The target is the phage gp6-like head-tail connector protein from Arsenophonus.

Target sequence: MLPTLDDLHLKCRIDTDEEDALLLMYLAAAKEKVENYLNRSLSESKKQTQNATQLVITPLIKQALILAVGFWYDTRELKKIPLDFTKY

Starting minibinder sequence: SIEEAAKKFRESFKNLANAGLDDIEAAAEEYVENAEEFLEAFKDAFLDDDDDDDDDEEIADKLTKLLLDFAKEQANDIIEYAKEMREEAKKKKQ

Structure prediction before any mutation:
């Protein structure tokens, strides 16, 4: 199954829904990158697999998608913090 | 174990996020090294599930490499961001 917003909130340690659209955009991008890299389409259900090039989303693939979203989100959050090295 | 590698990986990101500009390149290198260890442990945990299917191993290898490339891109992006902020700070002090 695709990661849910709850999965992404847990991974990224988010306790609001103010950035849900961003998280879903990252998830869609991560899914596309995984599909392109594997040269296969990802399916949420075995019922949808009608050719050998489709993959059911396993727990491994689900965790890979969560990690990819986490990488992008964490970097974005880090860049919001000013690097102030003049503070004494 | 995967749990220990995950802990080291999370801590190295916290260290990277808090690193001073003189330390940030070393912190980023450790982050990438810990990411590699975590992703190898993550791959091994899924492959040790008594699955002899070669397709599963190939998929796990490719996903691990993709995720490691993500971690390397993130570390480089953070380093370049810190360098840009250092240059801006120097201009403000002159």
């Amino acid at each position: 199954m695709l990661p849910t917003l709850d999965d992404l909130h847990l991974k990224c340690r988010i306790d609001t829904d103010e950035e849900d659209a961003l998280l879903l955009m990252y998830l869609a991008a991560a899914k596309e990158k995984v599909e392109n890299y594997l040269n296969r389409s990802l399916s949420e259900s075995k019922k949808q697999t009608q050719n050998a090039t489709q993959l059911v989303i396993t727990p491994l693939i689900k965790q890979a998608l969560i990690l990819a979203v986490g990488f992008w989100y964490d970097t974005r959050e880090l860049k919001k913090i000013p690097l102030d090295f003049t503070k004494y | 174990s995967i749990e220990e590698a995950a802990k080291k990986f999370r801590e190295s990101f916290k260290n990277l996020a808090n690193a001073g500009l003189d330390d940030i390149e070393a912190a980023a290198e450790e982050y990438v090294e810990n990411a590699e260890e975590f992703l190898e442990a993550f791959k091994d945990a899924f492959l040790d599930d008594d699955d002899d299917d070669d397709d599963d191993e190939e998929i796990a290898d490719k996903l691990t490499k993709l995720l490691l490339d993500f971690a390397k891109e993130q570390a480089n992006d953070i380093i370049e961001y810190a360098k840009e902020m250092r240059e801006e700070a120097k201009k403000k002090k002159q």

All structures and binding changes here are computational predictions, not measurements.

## Round 1: D77K

Our model estimates that D77K diminishes binding, so the starting design remains the reference. In the binder's third helix, D77 forms a salt bridge with target K79. Lysine puts a like charge there and finds no steady partner, and binder Y81 also loses its hydrogen bond to the K79 backbone. The charge reversal probably unsettles both interactions.

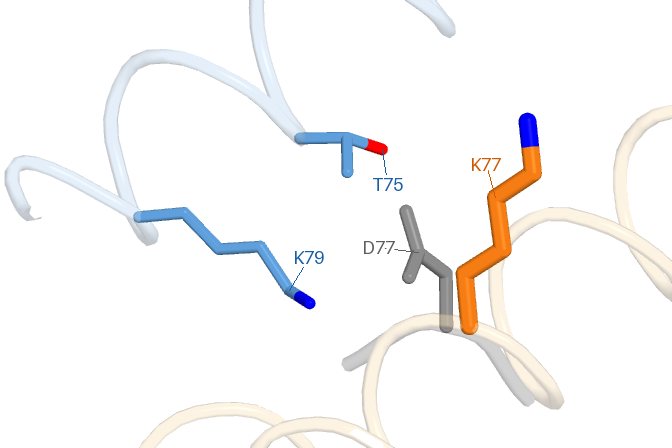
D77K beside target T75 and K79, with the old side chain gray, the new one orange and target residues blue. Only one of the repeated predictions is pictured each time, with dashes for its possible hydrogen bonds; some don't hold up in repeat predictions, and the text doesn't count them.

## Round 2: S12M/Y81F

With S12M/Y81F installed, the design is predicted to be an inferior binder, and the reference stands. Binder position 12, in the first helix, has no steady target contact before or after. Phenylalanine at binder position 81 still lies against target K79 but loses the backbone hydrogen bond and the contact with target L83, while binder Q74 stops packing against target F71. The missing hydroxyl is a plausible cause, though neither replacement is tested alone.

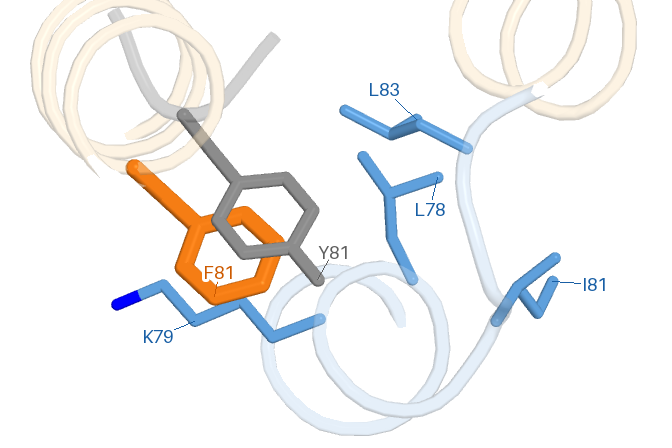
Y81F with target L78, K79, I81 and L83.

## Round 3: A17L/A60E/Y81N

Binding is modelled for A17L/A60E/Y81N, which hurts it badly and is dropped. In the reference, binder A17 sits against target L78, binder A60 grazes target L60, and binder Y81 engages target K79 and L83. The variant cannot be placed reliably on the target, so its contacts are unknown. Extra bulk at 17, a charge beside a leucine or the loss of the aromatic ring could each contribute.

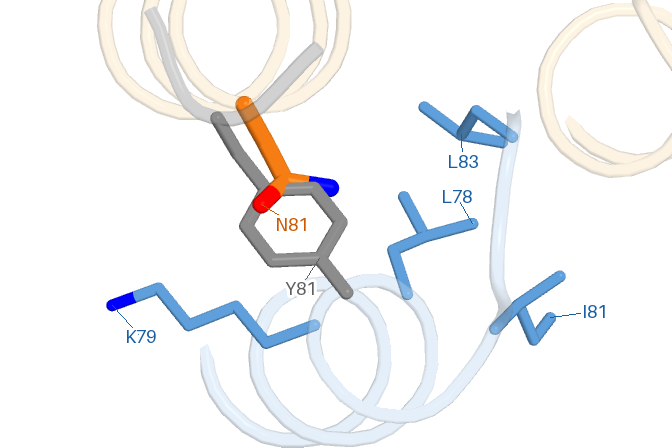
Y81N with target L78, K79, I81 and L83.

## Round 4: L21N

The replacement is L21N, and the predicted hold on the target is neither tighter nor looser. L21, in a binder loop, rests against target F85, whereas the polar asparagine makes no lasting contact. This hydrophobic contact seems dispensable, but the reference keeps its leucine.

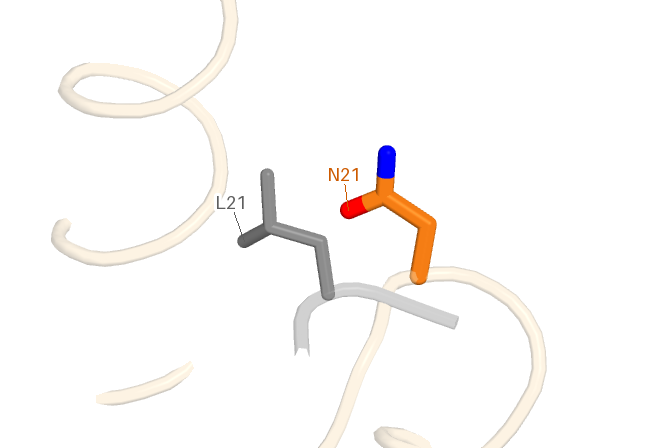
L21N, with the old binder overlaid on the new pose and no target residue near enough to draw.

## Round 5: I59L

With I59L, affinity is expected to stay put. In the binder's third helix, I59 contacts target L55, while leucine reaches target L38, L60 and I61 instead. This hydrophobic patch appears to accept either branching pattern. The reference retains isoleucine.

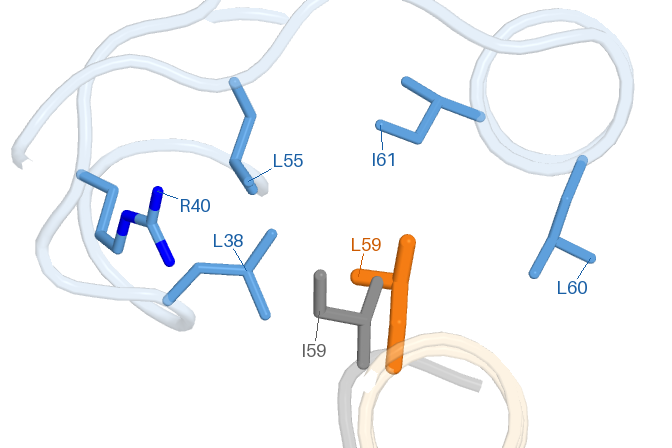
I59L among target L38, R40, L55, L60 and I61.

## Round 6: K8E/S12M

Our model estimates that K8E/S12M weakens binding, and the pair is set aside. Neither of these first-helix positions steadily touches the target in either form. Elsewhere, binder R10 gains a hydrogen bond to the target K11 backbone, binder L66 and M85 reach target K33 and F85 respectively, and binder F46 leaves target P59. These shifts do not clearly explain the decline. S12M is shared with round 2, which makes it a suspect without isolating it.

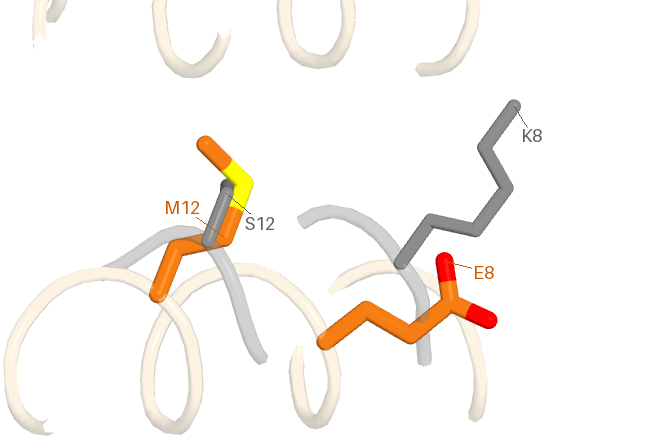
K8E/S12M, with the old binder overlaid on the new pose and no target residue within drawing range.

## Round 7: F70I

With F70I installed, the design is predicted to be a superior binder and becomes the reference. F70, in the binder's third helix, contacts target K33, A68, F71 and W72. Isoleucine keeps the aromatic partners F71 and W72, while binder I59 gains target L38 and binder L66 gains target K33. A smaller hydrophobic side chain may let the helix settle more closely along the target, even though the residue itself covers less.

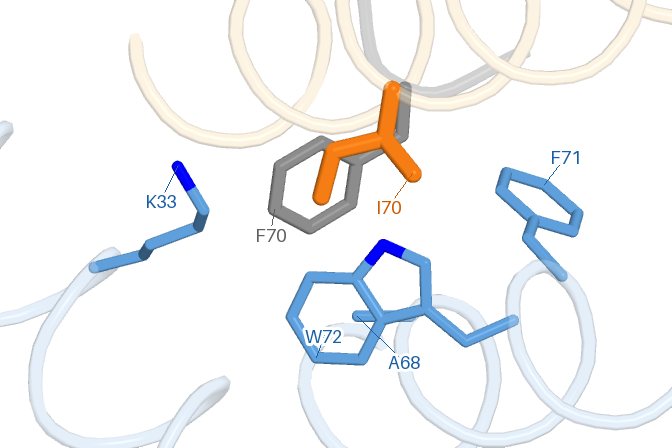
F70I with target K33, A68, F71 and W72.

## Round 8: E11I

Binding is modelled for E11I, which neither helps nor hurts and is not kept. Neither glutamate nor isoleucine at this position in the binder's first helix engages the target, so the added hydrophobic surface presumably has nothing to bind.

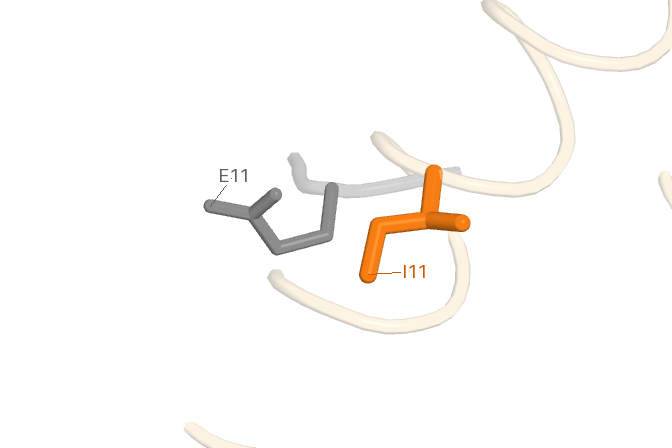
E11I, with no target residue close enough to show.

## Round 9: A26N/A27V/Y31F

The replacements are A26N/A27V/Y31F, and the predicted hold is looser, leaving the reference as it is. All lie in the binder's second helix. Positions 26 and 27 have no steady target contact either way, and the faint contact of Y31 with target F71 disappears with phenylalanine. Binder F46 also loses target P59. A shift in the helix's packing is possible, but no single replacement can be blamed.

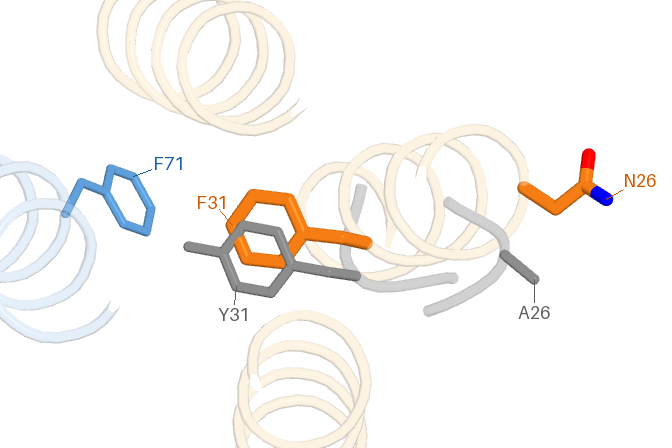
Y31F and A26N with target F71.

## Round 10: L68Q/Y81F

With L68Q/Y81F, predicted affinity stays about level, and neither replacement is kept. Binder position 68 remains off the interface. Binder F81 holds on to target K79 but loses target L83. Unlike in round 2, the reference Y81 has no hydrogen bond to give up, which may explain the milder result, although the accompanying replacement also differs.

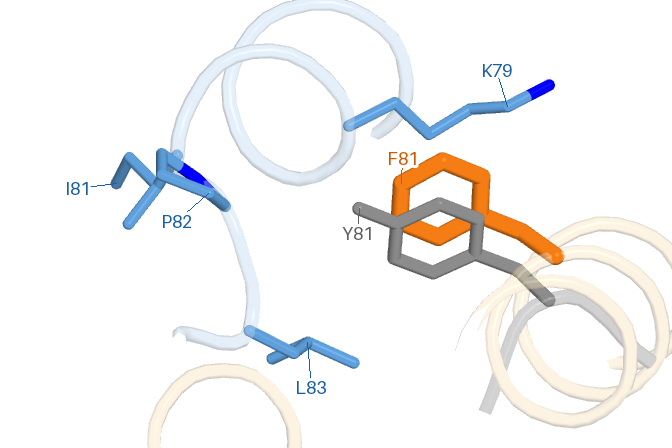
Y81F with target K79, I81, P82 and L83.

## Round 11: A26N

Our model estimates that A26N alone leaves binding essentially unchanged, so the reference stands. Neither side chain steadily contacts the target. A salt bridge appears elsewhere, between binder D55 and target R40, without evident benefit. The decline in round 9 therefore more likely involves A27V, Y31F or the combination.

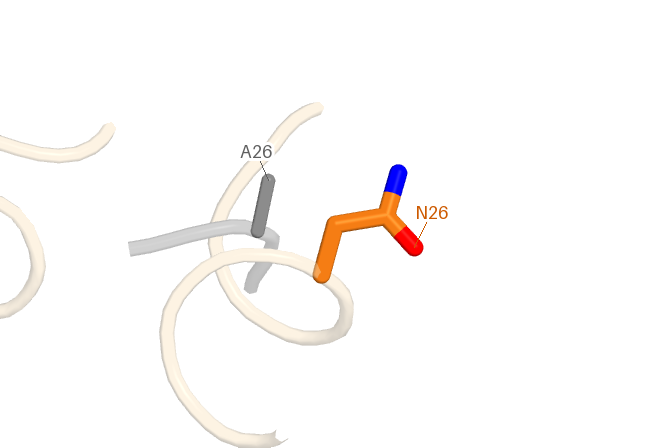
A26N, with no target residue near enough to draw.

## Round 12: I59M/L66K

With I59M/L66K installed, the design is predicted to be a far inferior binder and is discarded. In the reference, binder I59 lies against target L38 and L55, and binder L66 against target K33, V34 and Y37. The variant has no trustworthy bound structure. Lysine would bring a charge to a largely hydrophobic patch, next to the positive target K33. That is a likely cause, but the flexible methionine may share responsibility.

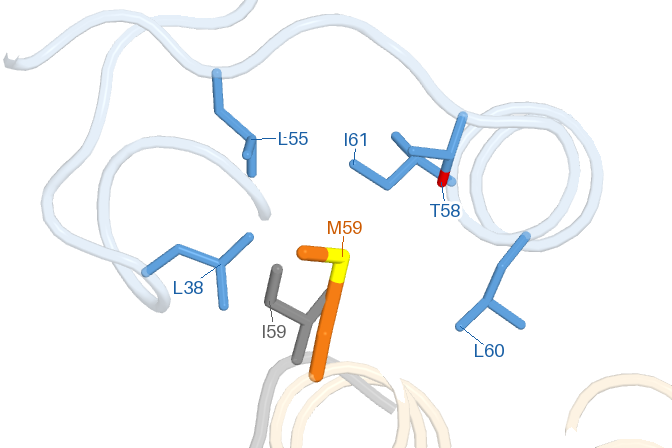
I59M with target L38, L55, T58, L60 and I61.

## Round 13: D22H

Binding is modelled for D22H, which makes little difference and is not carried forward. D22, in a binder loop, has no steady partner, while histidine lies against target Y88. As in round 4, a contact made by this loop seems to count for little.

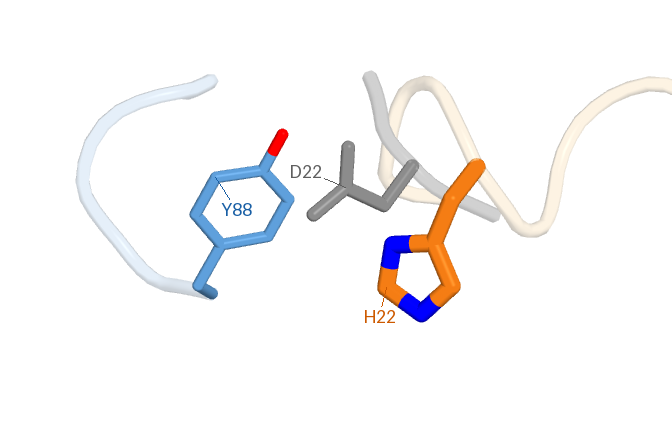
D22H with target Y88, the old binder overlaid on the new pose.

## Round 14: F13L/Q74F/Y81L

The replacements are F13L/Q74F/Y81L, and the predicted hold is far looser, so the reference is unchanged. Leucine at binder position 13 preserves the contacts with target D74 and L78. Binder Q74 touches target F71, W72 and T75 and hydrogen-bonds to T75, whereas phenylalanine cannot make that bond and lies against target T75 and L78.

Leucine at binder position 81 gives up target K79 and L83. Binder I78 also loses target T75, although binder K65 gains target Y37. The losses at 74 and 81 are the likeliest causes, but their shares cannot be separated.

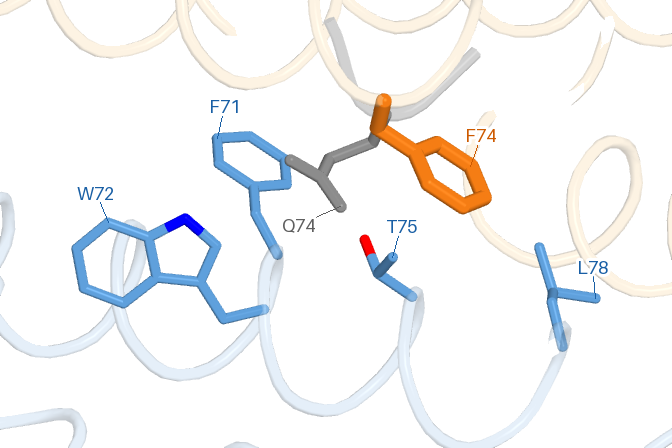
Q74F with target F71, W72, T75 and L78.

## Round 15: D23Q/N34K/D55E

With D23Q/N34K/D55E, affinity is expected to increase, and all three replacements join F70I in the reference. Binder positions 23, in a loop, and 34, in the second helix, stay out of steady contact. In the third helix, binder D55 has no stable partner, but the longer glutamate forms a salt bridge with target R40.

The extra reach may help. However, a similar bridge brings no predicted gain in round 11, and the other replacements make the binder less negative, so the credit belongs to the set.

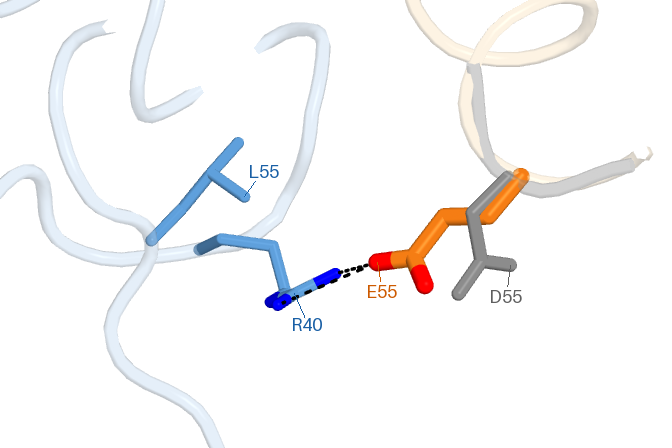
D55E with target R40 and L55.

## Round 16: A82L/K93R

Our model estimates that A82L/K93R boosts binding, and the pair enters the reference. Neither original residue, late in the binder's third helix, steadily contacts the target. Binder L82 now meets target L78, and binder R93 lies against target Y88. Binder L63, I70 and Q74 lose packing with target L38, A68 and T75 respectively. Leucine's larger hydrophobic surface and arginine's suitability for aromatic partners plausibly outweigh those losses, though neither replacement is isolated.

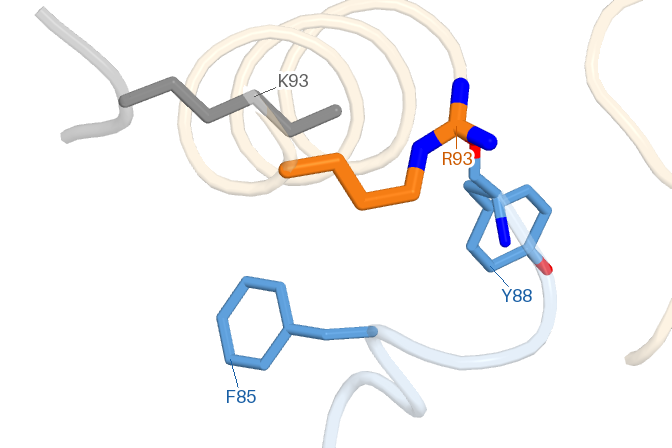
K93R with target F85 and Y88, the old binder overlaid on the new pose.

## The resulting design

The best design carries D23Q/N34K/D55E/F70I/A82L/K93R. It is predicted to bind far better than the starting design, and its interface is modelled with confidence.

Final sequence: SIEEAAKKFRESFKNLANAGLDQIEAAAEEYVEKAEEFLEAFKDAFLDDDDDDDEDEEIADKLTKLLLDIAKEQANDIIEYLKEMREEAKKKRQ

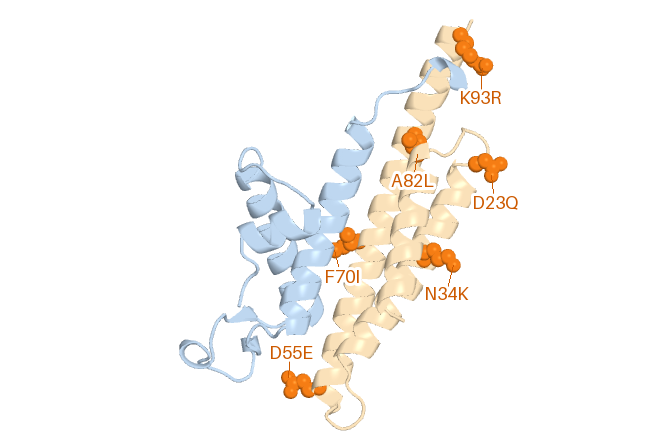
The final complex, with the target pale blue, the binder pale orange and side chains that differ from the start shown as orange spheres.

## What the target wants

The predictions favor a long hydrophobic face on the binder's third helix. Binder I59, L63, L66 and L67 cover the target surface that includes V34, Y37, L38, L60, A64 and A68. Position 59 accepts isoleucine or leucine, and position 70 does better with isoleucine than phenylalanine against target F71 and W72. From the other helices, binder F9, F13, F38, F42 and F46 add aromatic packing, though none is tested alone. Binder I78 and L82 supply aliphatic contact with target L78.

The favored design also has polar partners along this face: binder E55 for target R40, binder Q74 for target T75, binder D77 and Y81 for target K79, and binder R93 against target Y88. Of these, only the acid at 77 is supported by a single replacement.

The predictions argue against lysine at binder position 77. Less directly, from combined replacements, they disfavor lysine at 66, phenylalanine at 74, a nonaromatic residue at 81 and methionine at 12. Contacts gained or lost at binder loop positions 21 and 22 make little predicted difference.